# Exploring a nanobody interface with a Prochlorococcus WGR domain-containing protein

The target is a WGR domain-containing protein from Prochlorococcus: MEKFTLINKARSRIKVFEPFEDSSKNSYMVNAILISYGCVFKRSSKPVMKGSRVESIEEARNEYKKLLEQGWEKTYRFNSFFKKNGG

The starting nanobody, numbered sequentially rather than by an antibody scheme: EVQLLESGGGLVQPGGSLRLSCAASGFTVGSYYMSWVRQAPGKGPEWVSGISGNSGRTYYADSVKGRFTISRDNSKNTLYLQMNSLRAEDTAVYYCARISLFDILNGKEYRGQGTLVTVSS

Modelled complex:
């Protein structure tokens, strides 16, 4: 399942949403979301990732809705960087 | 516009075989996690099988492992489900679905109208 990235209105921060997989269990169903966050610098195709957390589907939906209300939007700008990590 | 059209359902005897097709338009099947979901009369939906968009890795519910095979033909933009050794409990309407994390978080659901499979003596 393909991950996606949101960038804030100021285009200075990103959050990457991807399925959290537990290889010992149900690897084909989405039970939790890994959200990674980072900073973006002007004219760079490489973000500086700061950390991550695992959230339930419900928690991730709530955060996603809040980010959209704050003007965050989907971006494809960093797809080449994250292609190596999600694959 | 995303569209999914299932076909290939019908009446078949126990032990028989059917091949379901799902013709997709408005997107490329090879770019998404695609799945088959079935719904028996009076029951909730049950996930059956899936195929990942990037790796093409396949997944099966325990109830169908060894009997069903999911596949796709990217040149025809079509998803398939080969169903062998059919049993009465496989009777259901079968839907194909496109699944992505972005769609899940936006509350969007993409599936077809379904095709009926009836397994009966």
């Amino acid at each position: 399942m393909e991950k996606f990235t949101l960038i804030n209105k100021a285009r200075s921060r990103i959050k990457v949403f991807e399925p959290f997989e537990d290889s010992s269990k149900n690897s084909y169903m989405v039970n939790a979301i890994l959200i990674s966050y980072g900073c973006v610098f002007k004219r760079s195709s490489k973000p500086v990732m700061k950390g991550s957390r695992v959230e339930s589907i419900e928690e991730a939906r709530n955060e996603y809705k809040k980010l959209l209300e704050q003007g965050w939007e989907k971006t494809y700008r960093f797809n080449s960087f994250f292609k190596k990590n999600g694959g | 516009e995303v569209q999914l059209l299932e076909s290939g359902g019908g009446l078949v005897q126990p032990g028989g075989s059917l091949r379901l097709s799902c013709a997709a338009s408005g997107f490329t099947v090879g770019s998404y996690y695609m799945s088959w979901v079935r719904q028996a009369p009076g029951k909730g939906p049950e996930w059956v099988s899936g195929i990942s968009g990037n790796s093409g890795r396949t997944y099966y519910a325990d109830s169908v492992k060894g009997r069903f095979t999911i596949s796709r033909d990217n040149s025809k933009n079509t998803l398939y489900l080969q169903m062998n050794s059919l049993r009465a409990e496989d009777t259901a309407v079968y839907y194909c679905a496109r699944i992505s994390l972005f769609d899940i978080l936006n509350g969007k659901e993409y599936r077809g109208q379904g095709t009926l499979v009836t397994v009966s003596s």

All structures and binding effects here come from computation, not from experiment.

## Candidate 1

What does L101->F do in the binder's CDR3 loop?

Result: The change is predicted to diminish binding. Leucine sits against target M1, F4, F17, E18 and I33, a largely hydrophobic patch formed mostly by strands. With phenylalanine, the binder cannot be placed reliably, perhaps because a rigid ring fits this patch poorly. The starting design remains the current lead.

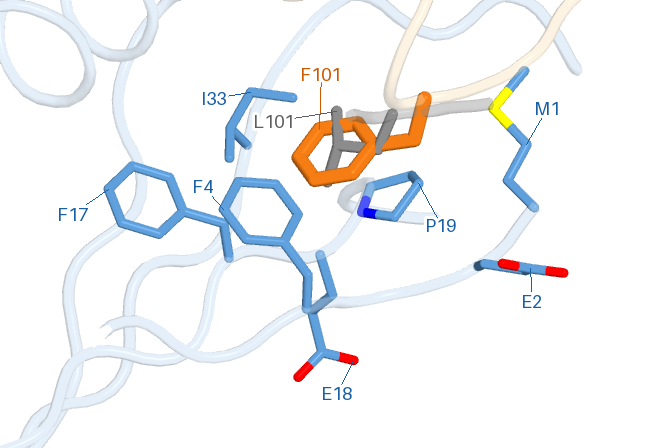
L101->F, with the old side chain in gray, the new one in orange and target residues, including F4, F17 and I33, in blue. In every panel, a dashed line is a polar contact in that particular model; the text follows the consensus of the predictions, so the two can differ.

## Candidate 2

How does N106->V, further along CDR3, compare?

Result: Predicted binding is essentially unchanged, and the current lead stays. Valine keeps asparagine's contact with target Y64 but cannot form its hydrogen bond. Binder I104 gains target V30 and I57 while binder F102 loses target F4 and K74, so gains and losses may cancel.

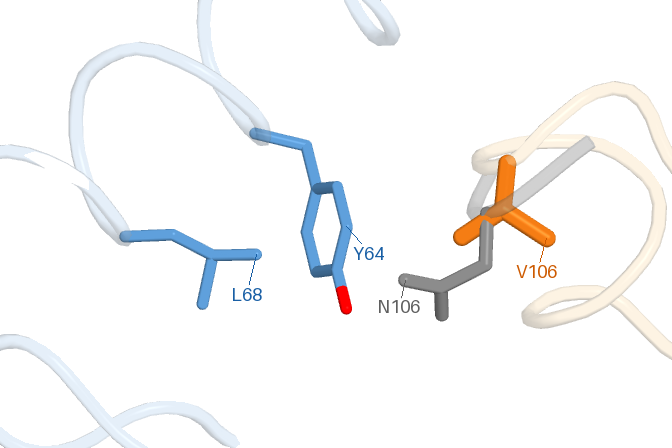
N106->V beside target Y64 and L68.

## Candidate 3

What happens with I104->Y + N106->L in CDR3?

Result: The pair underperforms in silico and is dropped. In the current lead, I104 touches target M1 and makes a backbone hydrogen bond to target R61, while N106 hydrogen-bonds to target Y64. The variant has no dependable bound structure, so contacts cannot show which change is responsible.

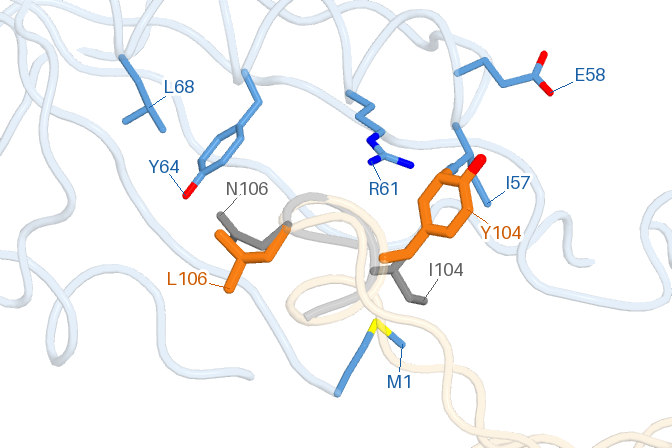
I104->Y + N106->L with target M1, R61 and Y64.

## Candidate 4

How does CDR3 respond to I104->E + L105->E?

Result: The modelled interface deteriorates sharply, and neither change is kept. Binder L105 normally lies between the target's strand residues F4 and F17 and its helix residues A60, R61 and Y64. The variant's placement is uncertain, but burying a charge in such nonpolar surroundings is probably costly, and losing isoleucine's contact with target M1 may contribute.

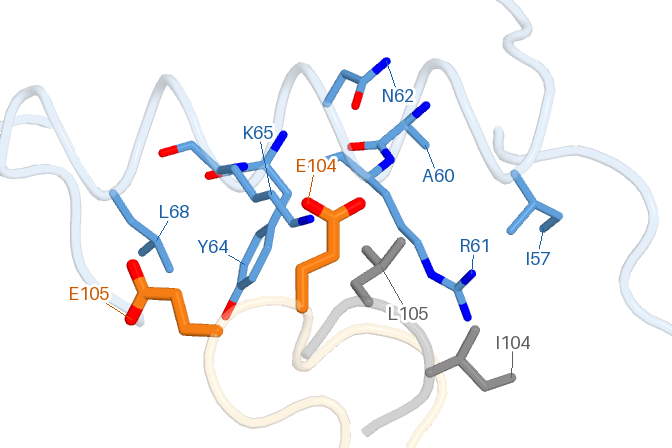
I104->E + L105->E laid onto the current lead's pose, near target A60, R61 and Y64.

## Candidate 5

What is the effect of L101->M in CDR3?

Result: This change is predicted to boost binding. Methionine keeps all of leucine's partners and also reaches target P19, suggesting that a longer, flexible, unbranched chain follows this surface better. The binder shifts as well: its I104 gains target V30, its F102 leaves target Y64 and K74, and its L105 leaves target R61. This candidate becomes the current lead.

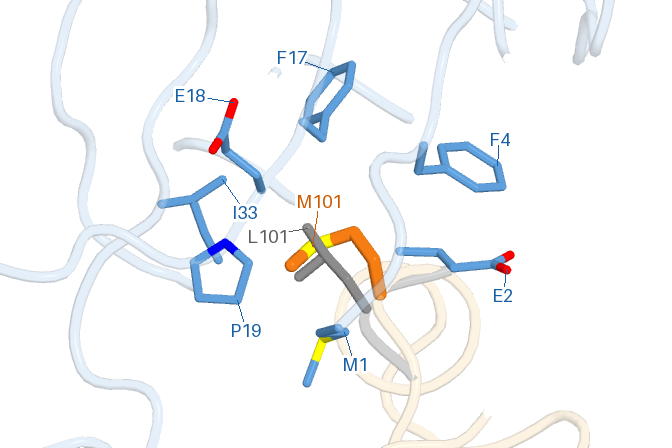
L101->M among target M1, F4, F17, E18, P19 and I33.

## Candidate 6

Where does the CDR3 pair L105->I + G107->I take the design?

Result: It is computed to be strongly unfavorable, so the current lead stands. Before the change, L105 nestles against target F4, F17, A60 and Y64, and G107 only grazes target R61. No reliable complex emerges afterward. Isoleucine branches close to the backbone, which could disturb the fit at 105 or restrict the loop at 107.

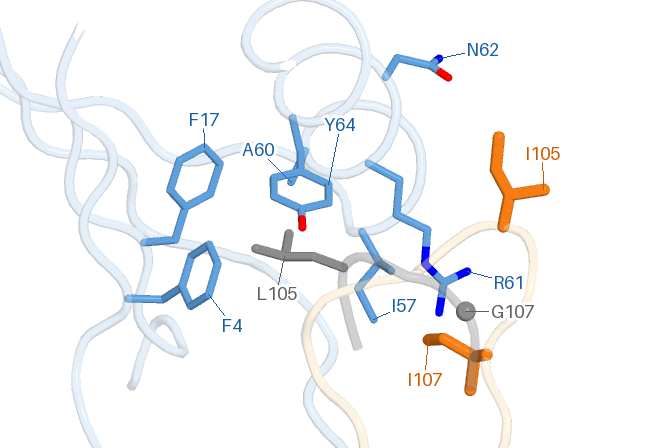
L105->I + G107->I superimposed on the current lead's pose, with target F4, F17, R61 and Y64.

## Candidate 7

Does I99->F, early in CDR3, make a difference?

Result: The modelled interaction holds about steady, and the change is not adopted. Isoleucine contacts target M1 and Y28, whereas phenylalanine merely brushes M1. Binder W47 picks up target S27, which may offset the lost packing.

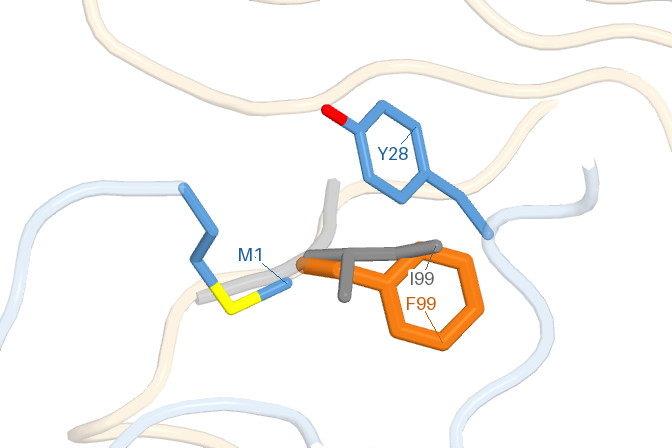
I99->F next to target M1 and Y28.

## Candidate 8

What comes of S55->G + M101->L, in CDR2 and CDR3?

Result: The modelled interaction gets weaker, and the current lead is retained. Binder position 55 has no consistent target partner as either serine or glycine. Leucine at 101 gives up target P19, although binder L105 regains target R61. This mirrors candidate 5 and points to the loss of methionine, though glycine could also affect CDR2 indirectly.

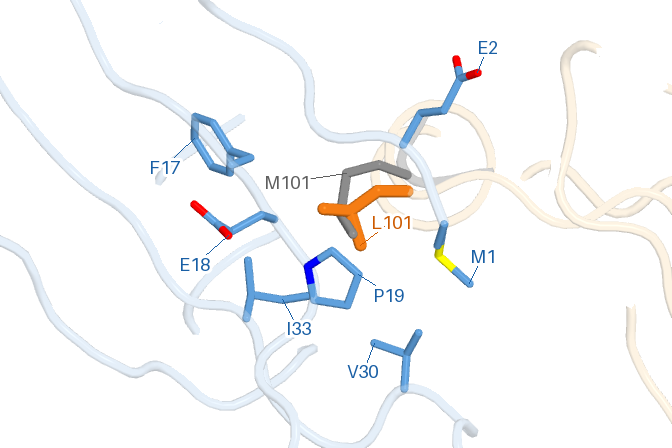
M101->L with target F17, E18, P19 and I33.

## Candidate 9

How does F102->E + G107->M fare in CDR3?

Result: The modelled interface improves. Glutamate preserves the contact with target F4 and adds packing and a salt bridge with K74, on a target loop. Methionine lies against target R61, which glycine hardly reached. Both charge pairing and added packing are plausible benefits, but their shares cannot be separated. Both changes join the current lead.

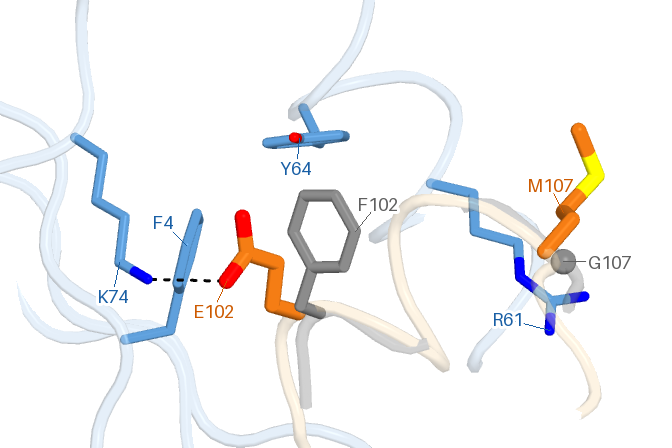
F102->E + G107->M with target F4, R61, Y64 and K74.

## Candidate 10

What follows from Y59->E + I99->T, in CDR2 and CDR3?

Result: The combination outperforms in silico and becomes the current lead. Tyrosine at 59 rested on target Y28, while glutamate contacts target N26 and hydrogen-bonds to the backbone of target S27. Threonine at 99 still touches target M1.

Elsewhere, binder Y33 gains target S27, and framework residues V37 and W47 gain target Y28, with W47 releasing target M29. This target loop may be settling more snugly against the nanobody, though neither change is tested alone.

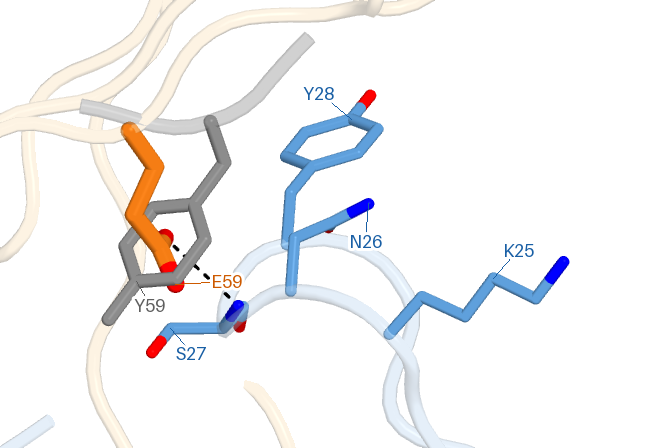
Y59->E alongside target K25, N26, S27 and Y28.

## Candidate 11

What do Y33->W + E102->K do in CDR1 and CDR3?

Result: Together they are predicted to diminish binding greatly, and both are discarded. Tryptophan loses tyrosine's packing on target S27 and Y28 and only skims target M1. Lysine keeps target F4 but forfeits the salt bridge to target K74, which it may repel. Binder N54 also loses its packing on target E2, and binder E59 lets go of target N26 and S27.

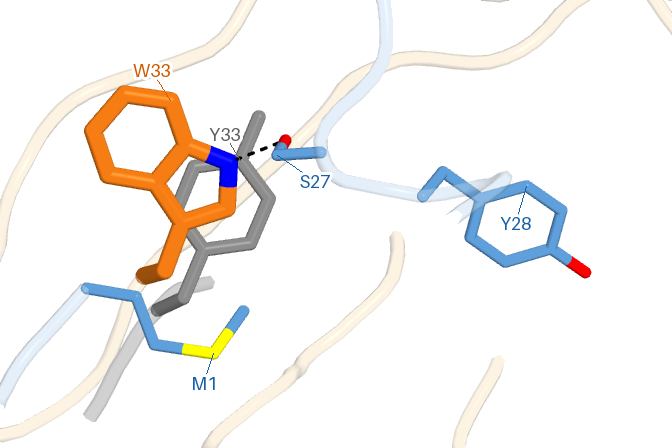
Y33->W near target M1, S27 and Y28.

## Candidate 12

How does E59->Y + M101->L, in CDR2 and CDR3, compare?

Result: The pair is computed to be unfavorable, leaving the current lead in place. Tyrosine loses glutamate's hold on target N26 and S27 without finding a stable partner, and leucine drops target M1 and P19. New contacts from binder I104 to target I57 and from binder L105 to target R61 apparently do not compensate.

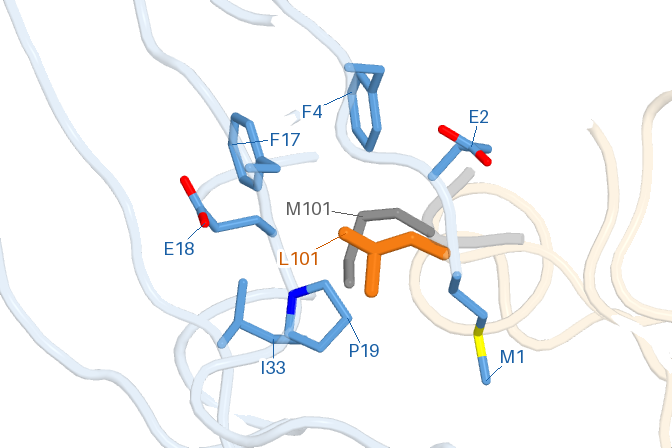
M101->L shown with target M1, F4, F17 and P19.

## Candidate 13

What happens when CDR3 carries L105->W?

Result: The modelled interaction gets much weaker, so leucine stays. It fits among target F4, F17, A60 and Y64, whereas the tryptophan variant finds no convincing binding position. The space between the target's strands and helix is probably too tight for so large a side chain.

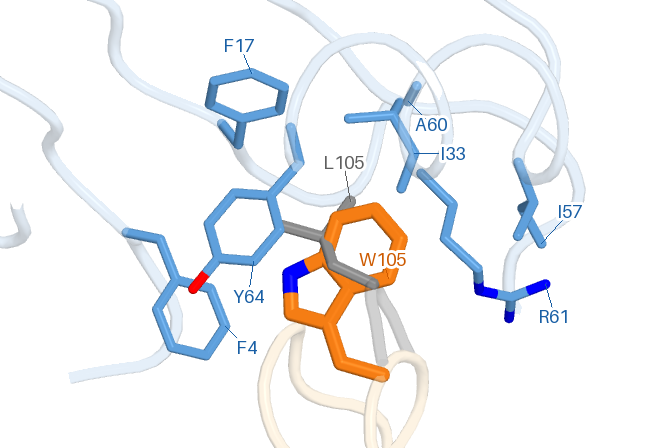
L105->W amid target F4, F17, A60 and Y64.

## Candidate 14

What is the outcome of I104->Q + L105->E in CDR3?

Result: This candidate underperforms badly in silico and is set aside. Polar side chains replace both the isoleucine touching target M1 and V30 and the leucine facing target F4, F17 and Y64. The new geometry is unresolved, but as in candidate 4, lost hydrophobic packing is a likely cause.

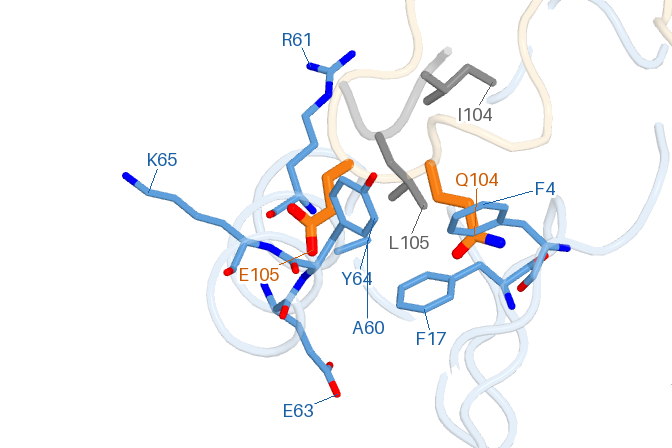
I104->Q + L105->E laid onto the current lead's pose, beside target F4, F17, R61 and Y64.

## Candidate 15

How does N54->Y + M101->W play out in CDR2 and CDR3?

Result: The modelled interface deteriorates severely, and the current lead holds. Binder N54 had packing and a backbone hydrogen bond with target E2, and binder M101 covered the patch around target F17. The variant's contacts cannot be assigned. An ill-fitting ring at 101 would agree with candidate 1, but tyrosine may share the blame.

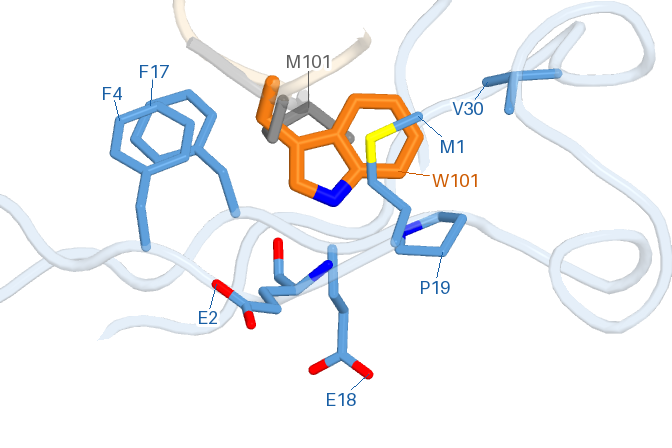
M101->W with target M1, F4, F17 and P19.

## Candidate 16

What does I104->F + L105->T bring to CDR3?

Result: The pair is computed to be highly unfavorable and is not kept. A bulky ring replaces the isoleucine beside target M1 and V30, while a small polar residue takes leucine's place between the target's strands and helix. Crowding at 104 or underfilling at 105 is plausible, but there is no trustworthy pose to check.

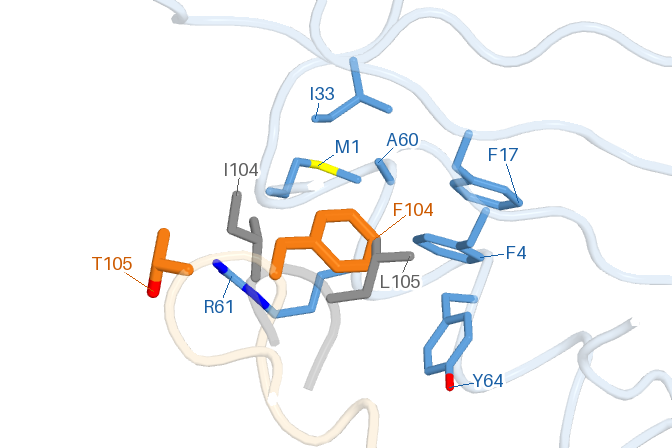
I104->F + L105->T with target M1, F4, F17 and Y64.

## What this target wants from a binder

The best design overall is candidate 10, which carries Y59->E + I99->T + L101->M + F102->E + G107->M. It far outperforms the starting nanobody in silico, and its interface is predicted with confidence.

Its sequence: EVQLLESGGGLVQPGGSLRLSCAASGFTVGSYYMSWVRQAPGKGPEWVSGISGNSGRTEYADSVKGRFTISRDNSKNTLYLQMNSLRAEDTAVYYCARTSMEDILNMKEYRGQGTLVTVSS

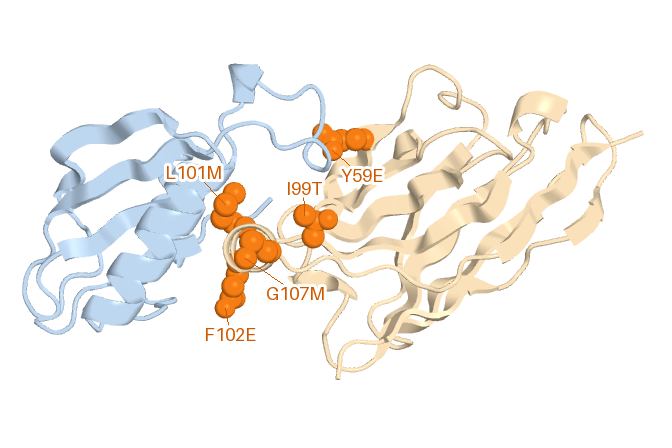
The final complex, with the target in pale blue, the binder in pale orange and side chains that differ from the start as orange spheres.

The predictions favor a hydrophobic CDR3 core against target F4 and F17. Flexible methionine is the best residue tried at binder position 101, and leucine suits 105, where it also reaches the target's helix. Every candidate replacing L105 fares far worse, although only tryptophan is tested alone. Binder I104 adds neighboring packing and looks worth keeping, though it is never changed by itself.

Around that core, the favored design has glutamate at 102 facing target K74, methionine at 107 against target R61, and glutamate at 59 bonding to the backbone of target S27. Each arrives as half of a pair, so its individual value is inferred. Binder Y33, V37 and W47 supply aromatic and nonpolar surface for target Y28, while binder positions 99 and 106 appear more tolerant.

The predictions argue against aromatic rings at binder position 101 and a bulky residue at 105. With less certainty, because the evidence comes from paired changes, they also discourage charged, polar or beta-branched residues at 105 and a positive charge at 102.